The target is a cyanovirin-N domain-containing protein from Eurotiales fungi, possibly a single domain of it, and the binder is a nanobody. Nothing here is measured: the complexes are predicted, and each effect on binding is estimated from the modelled interface.

Target sequence: MSFHQSSEDIHIRQEDGSTMLLARVRNNAGQLIQRKIRLDDHIGNTDGWFIWGGNNFTRTARNIALEHTQYGPKLCADLEMRDGGSRGRQGVMLSDKIGNEDGHLRFLGP

Starting nanobody, numbered sequentially rather than by an antibody scheme: EVQLVESGGGLVQPGGSLRLSCAASGVTFTDSYMGWFRQAPGKGREFVATHDRYKKKTRTNYADSVKGRFTISRDNAGNSVYLQMNSLRAEDTAVYYCLFAILGGGGDPVAYNYWGQGTQVTVSS

Predicted starting complex, target first:
Amino acid sequence: MSFHQSSEDIHIRQEDGSTMLLARVRNNAGQLIQRKIRLDDHIGNTDGWFIWGGNNFTRTARNIALEHTQYGPKLCADLEMRDGGSRGRQGVMLSDKIGNEDGHLRFLGP
Amino acid sequence: EVQLVESGGGLVQPGGSLRLSCAASGVTFTDSYMGWFRQAPGKGREFVATHDRYKKKTRTNYADSVKGRFTISRDNAGNSVYLQMNSLRAEDTAVYYCLFAILGGGGDPVAYNYWGQGTQVTVSS
Repeated sequence: MSFHQSSEDIHIRQEDGSTMLLARVRNNAGQLIQRKIRLDDHIGNTDGWFIWGGNNFTRTARNIALEHTQYGPKLCADLEMRDGGSRGRQGVMLSDKIGNEDGHLRFLGP
Repeated sequence: EVQLVESGGGLVQPGGSLRLSCAASGVTFTDSYMGWFRQAPGKGREFVATHDRYKKKTRTNYADSVKGRFTISRDNAGNSVYLQMNSLRAEDTAVYYCLFAILGGGGDPVAYNYWGQGTQVTVSS
């Protein structure tokens, strides 16, 4: 189940050099619970590409924002390539690998 | 549905060679990033080599630790990437993972990426 379909107030915040995903996440009892997950534990930048299963993308990213789309929350940034260049602005769909497990945000694996 | 099939790992003596293969199926894209990462016990996944096709331009990149010993190549017809590993050393011992990444979607591009299950490479006397 895509977490955005069972969550409210989905947003991001910078904390300690990392990007946190925050949301009010519905559990099996129907209660909305404020949760967060550190995206830098699960998302990296490899040569200017967003990569699930990497880490610490924030350190080499600029203009980090969350865009709300009909297909869910899209994390967007300008990512530095290994040679210092850029591929332009790029996004990654957070519901591809972030799920709701009984009111807890979980990384579903790369 | 995208699927990745990795092969070519094994046990080899120092100084030996192995050739890793990764085939992607279920997708046809012009802009893509295919590459190899590795993970030694107790460590995170480490970049090894990539073959990048973006806006009709091709780039290859290598980690400093493998330059001159490893060669990445790609067969566009089969959506396959290969890693020729020569002059293998004990520090090359790791699980090697294939990565396939694409950009899709209308408007601003969206990265989708897919990892293989890994193939073990062991370099030991």

The binder's CDR3 lies across target W49, I51, Q90 and M93. Its P109 and A111 form backbone hydrogen bonds with target G91, and its N113 bonds to the backbone of target F50 and W52. In CDR2, D52 forms a salt bridge with target R87, and R59 with target D47 and D83. Each mutant is compared with the baseline, the best design up to that point.

## Mutant 1

L103->F in CDR3 gives a large predicted gain. Leucine touches target W49 and Q90; phenylalanine keeps both and reaches R87. A broad ring probably covers this surface better, outweighing the lost hydrogen bond from binder N61 to target D47. This becomes the baseline.

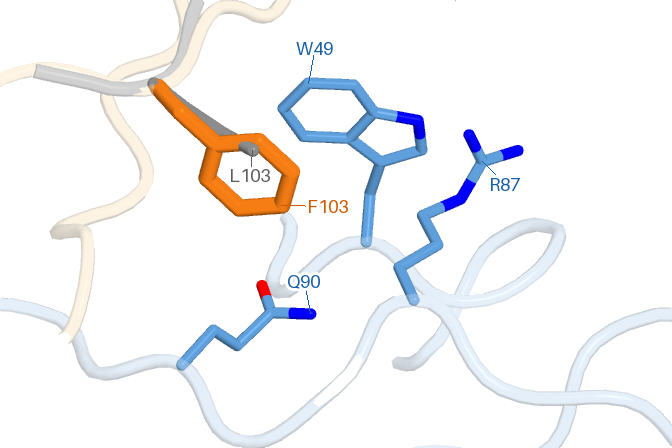
L103->F near target W49, R87 and Q90, with the old side chain gray, the new one orange and target residues blue. Each close-up shows one of several predicted models, with close polar atoms joined by dashes; the description keeps to bonds found in a majority of the models.

## Mutant 2

With Y33->P, Y54->F and A111->V, predicted affinity rises. In CDR1, proline keeps target W49 but gives up tyrosine's contacts with T46 and D47. In CDR2, F54 rests against target M81 and R87, where tyrosine only grazed R87. V111 retains the backbone bond to target G91 and adds F50 and V92.

Elsewhere, binder N61 regains its hydrogen bond, W115 loses one, and F103 leaves target R87 and Q90. Better nonpolar packing may explain the gain, though no swap can be credited alone. All three carry forward.

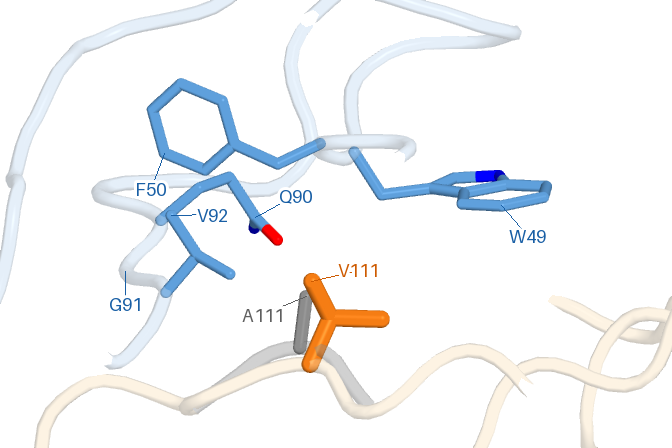
A111->V among target W49, F50, Q90, G91 and V92.

## Mutant 3

F54->W, A101->G and V110->L bring a large predicted loss, and the binder cannot be placed reliably. Glycine removes the methyl group touching target W49, while the larger residues may crowd target M81 and R87 at position 54, or K74, V92 and M93 at 110. The baseline stays.

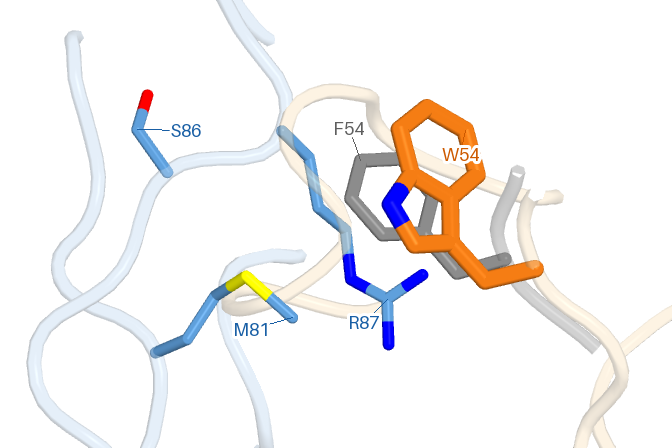
F54->W overlaid on the baseline pose, near target M81, S86 and R87.

## Mutant 4

The CDR3 swaps L99->F, Y112->K and N113->Y are predicted to bind far worse, with no dependable pose. In the baseline, L99 contacts target W49 and I51, and Y112 contacts target D96. Replacing N113 removes an amide suited to bonding with the target backbone, and the new rings may not fit. None is kept.

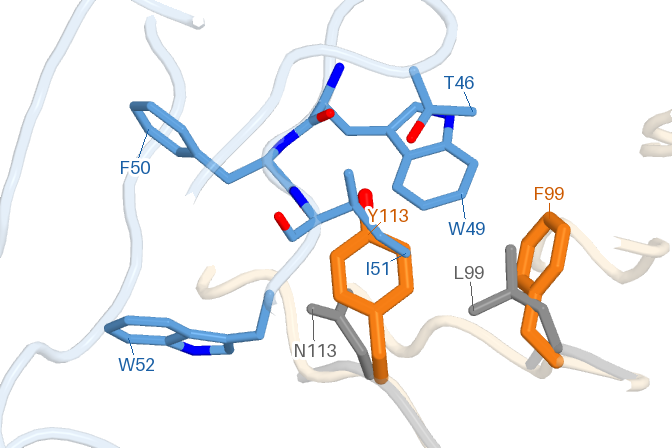
N113->Y and L99->F overlaid on the baseline pose, near target T46, W49, F50, I51 and W52.

## Mutant 5

D52->E, F54->G and R59->N make a much poorer predicted binder, whose placement is uncertain. Glutamate preserves the charge facing target R87, but glycine removes the ring against target M81, and neutral asparagine cannot replace arginine's salt bridges. The baseline holds.

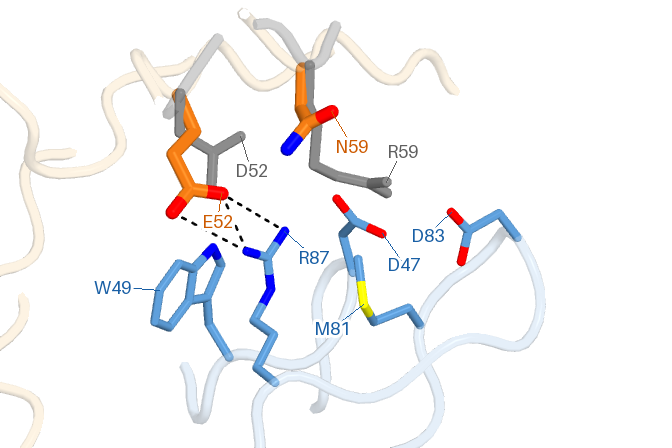
R59->N and D52->E near target D47, W49, M81, D83 and R87.

## Mutant 6

D52->E with D108->E is predicted to bind better. Like aspartate, E52 bridges to target R87 while lying near the like-charged D47. In CDR3, E108 loses the backbone bond to target K74 and the contact with R89, and approaches acidic E67. These contacts do not explain the gain. Both swaps join the baseline.

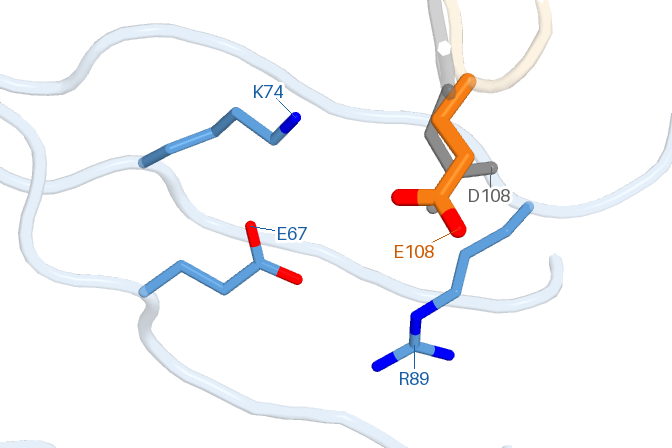
D108->E near target E67, K74 and R89.

## Mutant 7

Predicted affinity falls sharply with P33->V, R59->F and L99->V, and no trustworthy pose emerges. Phenylalanine offers no charge to target D47 and D83, which may be costly. The other swaps alter side chains touching target W49. The mutant is dropped.

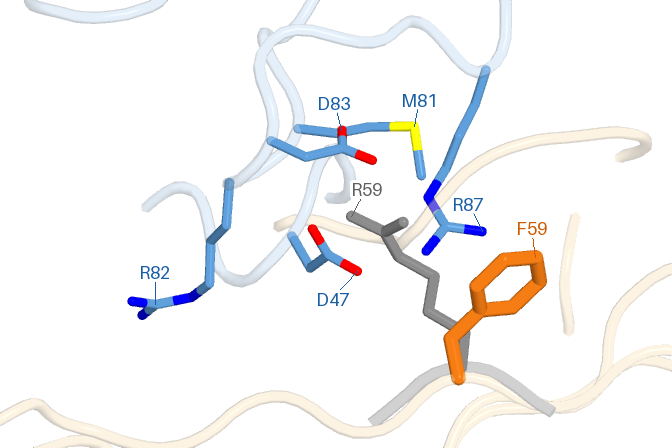
R59->F overlaid on the baseline pose, near target D47, M81, R82, D83 and R87.

## Mutant 8

E52->D plus V111->T is less likely to bind, by the model. D52 keeps the bridge to target R87. T111 keeps the backbone bond to target G91 but trades F50 and V92 for W49. A hydroxyl may suit that nonpolar spot poorly, though the shorter acid could also contribute. Neither is kept.

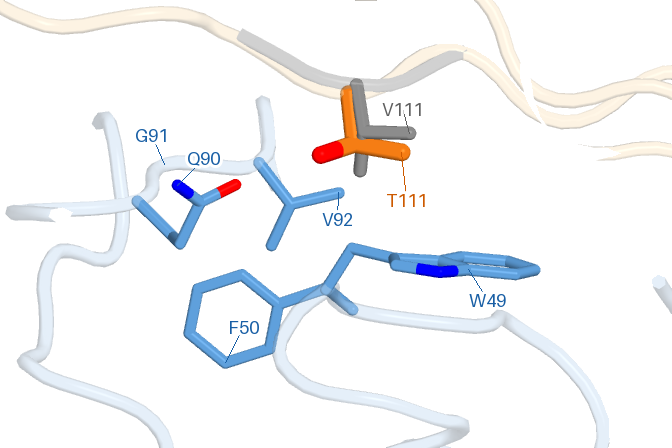
V111->T among target W49, F50, Q90, G91 and V92.

## Mutant 9

P33->L and V110->T leave predicted affinity about the same. Leucine touches target W49 as proline does. T110 keeps target M93, loses V92 and hydrogen-bonds to K74. Binder E52 and Y62 gain hydrogen bonds while F54, L99 and V111 each lose some packing, so the changes may cancel. The baseline stays.

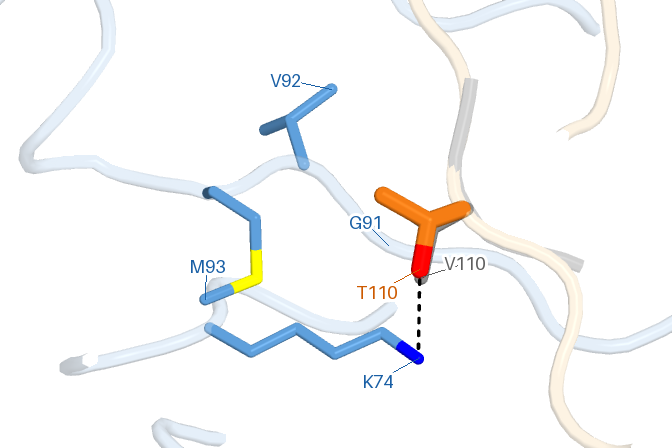
V110->T beside target K74, G91, V92 and M93.

## Mutant 10

F54->L, R59->S and V110->K produce a large predicted loss and an unreliable pose. Serine gives up the salt bridges, leucine removes the ring against target M81 and R87, and lysine brings positive charge toward target K74. Any could be responsible, and all are discarded.

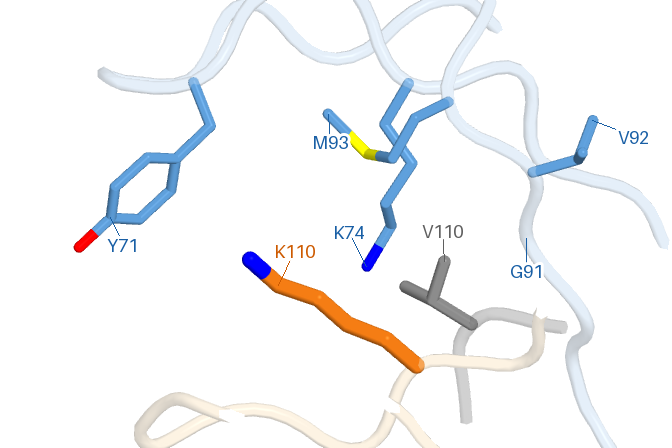
V110->K overlaid on the baseline pose, near target Y71, K74, G91, V92 and M93.

## Mutant 11

V110->T alone is predicted to bind about as well as the baseline. Threonine again keeps target M93, loses V92 and bonds to K74, which also gains a bond to the backbone of binder E108. New polar contacts seem to offset the lost packing. Valine stays.

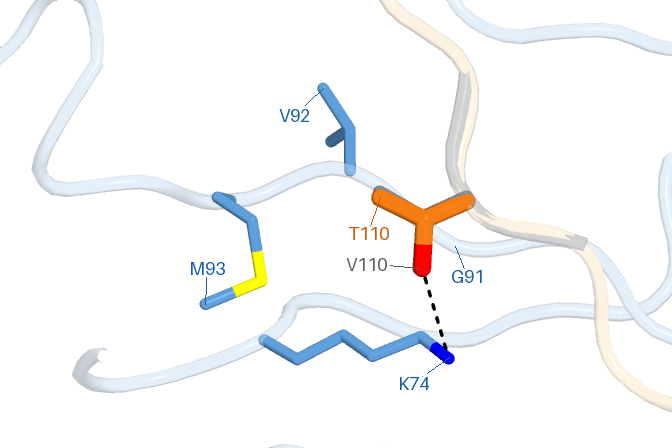
V110->T with target K74, G91, V92 and M93.

## Mutant 12

V111->W makes a far poorer predicted binder. The pose shifts: tryptophan touches target W49 but loses F50, V92 and the backbone bond to G91. Binder F54, R59 and L99 lose contacts too. The ring seems too large for valine's site and is not kept.

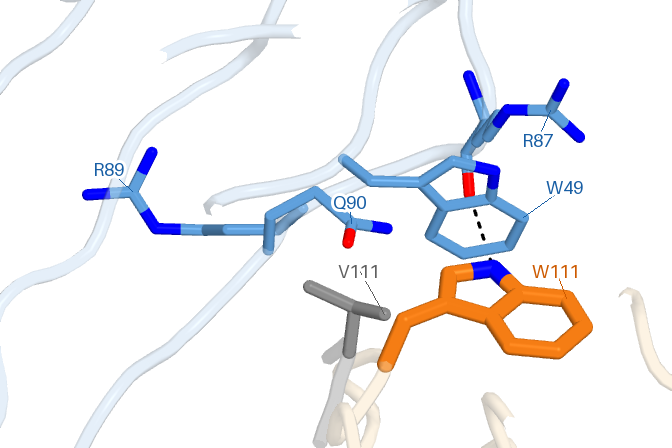
V111->W near target W49, R87, R89 and Q90, with the baseline binder overlaid on the new pose.

## Mutant 13

With T50->N in CDR2 and F103->M, predicted affinity falls steeply. Position 50 only brushes target T46 and W49, with asparagine also grazing D47. Methionine keeps target W49 and adds R87. The contacts leave the loss unexplained, although losing the rigid ring may matter. The baseline holds.

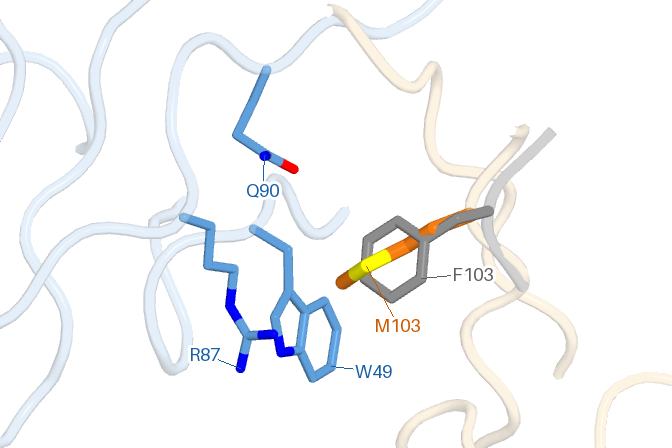
F103->M near target W49, R87 and Q90.

## Mutant 14

R59->M, V111->Y and N113->Y are predicted to bind much worse, and the model cannot settle on a pose. Methionine is long but uncharged, so it cannot bridge to target D47 and D83. The tyrosines probably crowd the spots where CDR3 meets the target backbone. None carries forward.

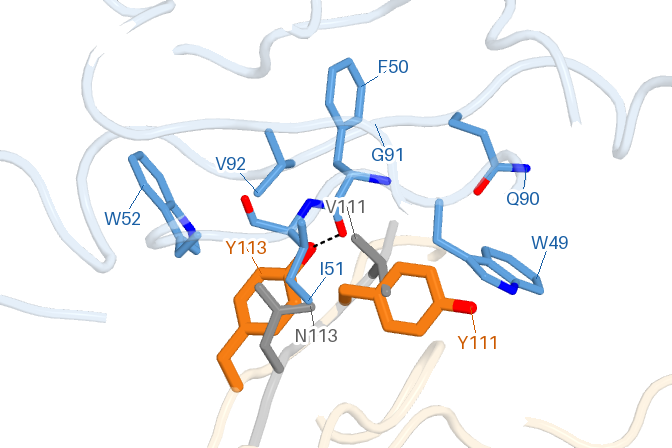
V111->Y and N113->Y near target W49, F50, I51, W52, Q90, G91 and V92.

## Mutant 15

E52->K with F54->Y is far less likely to bind, by the model, and its pose is doubtful. Lysine turns the salt bridge with target R87 into a likely repulsion. Tyrosine at 54 was compatible with the starting pose, making the charge reversal the stronger suspect. Both are dropped.

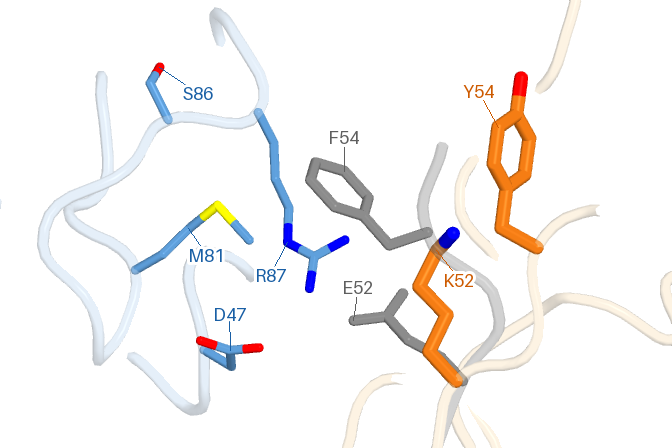
E52->K and F54->Y overlaid on the baseline pose, near target D47, M81, S86 and R87.

## Mutant 16

A large predicted loss follows R59->M, F103->Y and V110->I, with no credible placement. The added hydroxyl by target W49 and extra carbon by target M93 are modest changes, so the missing salt bridges at 59 seem the likelier cause. The baseline stays.

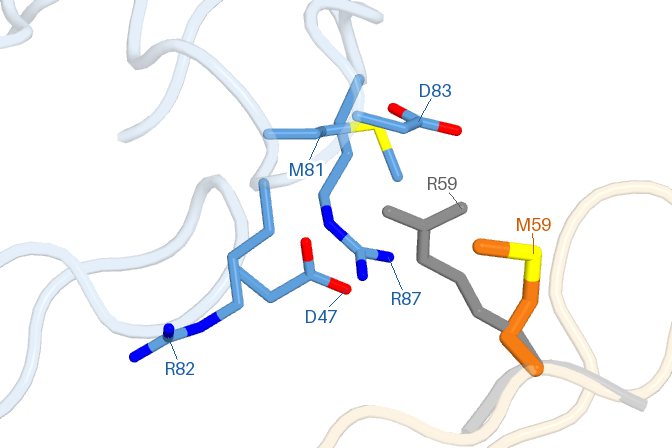
R59->M overlaid on the baseline pose, near target D47, M81, R82, D83 and R87.

## Mutant 17

V111->L alone is predicted to bind far worse and yields no reliable pose. Leucine is nonpolar like valine, but longer and differently branched. The space against target F50 and V92 appears tight enough that this could disrupt the backbone bond to target G91. Valine stays.

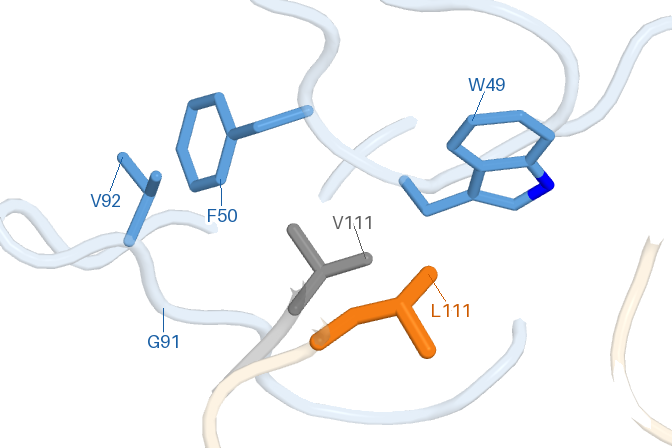
V111->L overlaid on the baseline pose, near target W49, F50, G91 and V92.

## Mutant 18

Predicted affinity falls a long way with F54->Q and L99->I, leaving the pose undetermined. Glutamine replaces the ring against target M81 and R87 with a polar chain, and isoleucine moves the branch point beside target W49 and I51. Either could spoil the fit, and neither is kept.

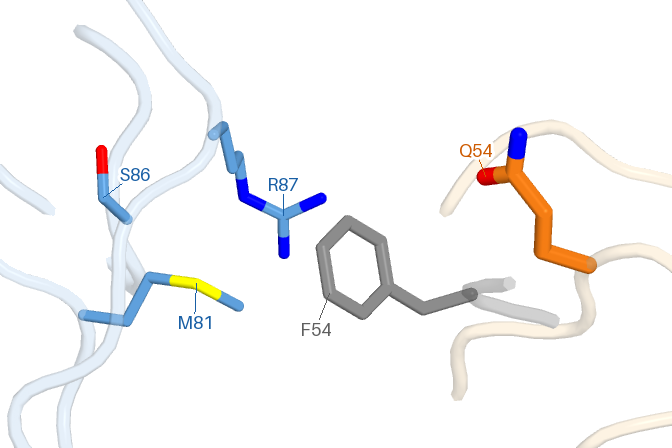
F54->Q overlaid on the baseline pose, near target M81, S86 and R87.

## Mutant 19

F103->M with N113->L gives a much poorer predicted binder that cannot be placed with confidence. Methionine removes the ring on target W49, and leucine's side chain cannot hydrogen-bond to target F50 and W52. M103 retained a pose in mutant 13, which hints that N113 helps anchor the loop. The baseline stands.

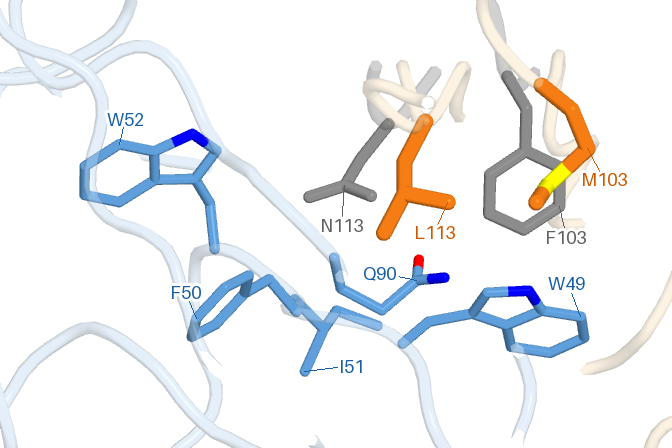
N113->L and F103->M near target W49, F50, I51, W52 and Q90.

## What the target wants

The best design is mutant 6, carrying Y33->P, D52->E, Y54->F, L103->F, D108->E and A111->V. It is predicted to bind far better than the start, with a confidently modelled interface.

Final sequence: EVQLVESGGGLVQPGGSLRLSCAASGVTFTDSPMGWFRQAPGKGREFVATHERFKKKTRTNYADSVKGRFTISRDNAGNSVYLQMNSLRAEDTAVYYCLFAIFGGGGEPVVYNYWGQGTQVTVSS

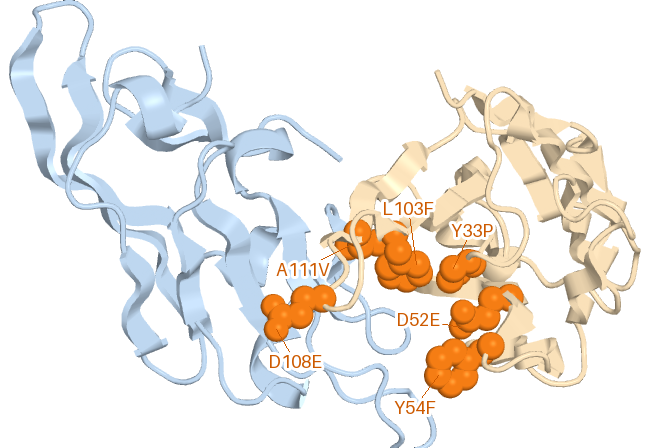
The final complex, with the target pale blue, the binder pale orange and side chains changed from the start as orange spheres.

The predictions favor nonpolar cover for target W49 and I51, supplied by binder L99, A101 and especially F103, whose swap gives a large gain alone. They favor a CDR3 held closely against the target backbone, with P109 and V111 bonding to target G91 and N113 to target F50 and W52. Position 111 needs a compact side chain, preferably valine, while 110 accepts valine or threonine.

In CDR2, they favor an acid at 52 facing target R87, phenylalanine at 54 against target M81 and R87, and arginine at 59 for target D47 and D83.

The clearest thing to avoid is extra bulk at 111. Reversing the charge at 52 or replacing F54, R59, L99 or N113 also accompanies large predicted losses, though these swaps are only tested in combination.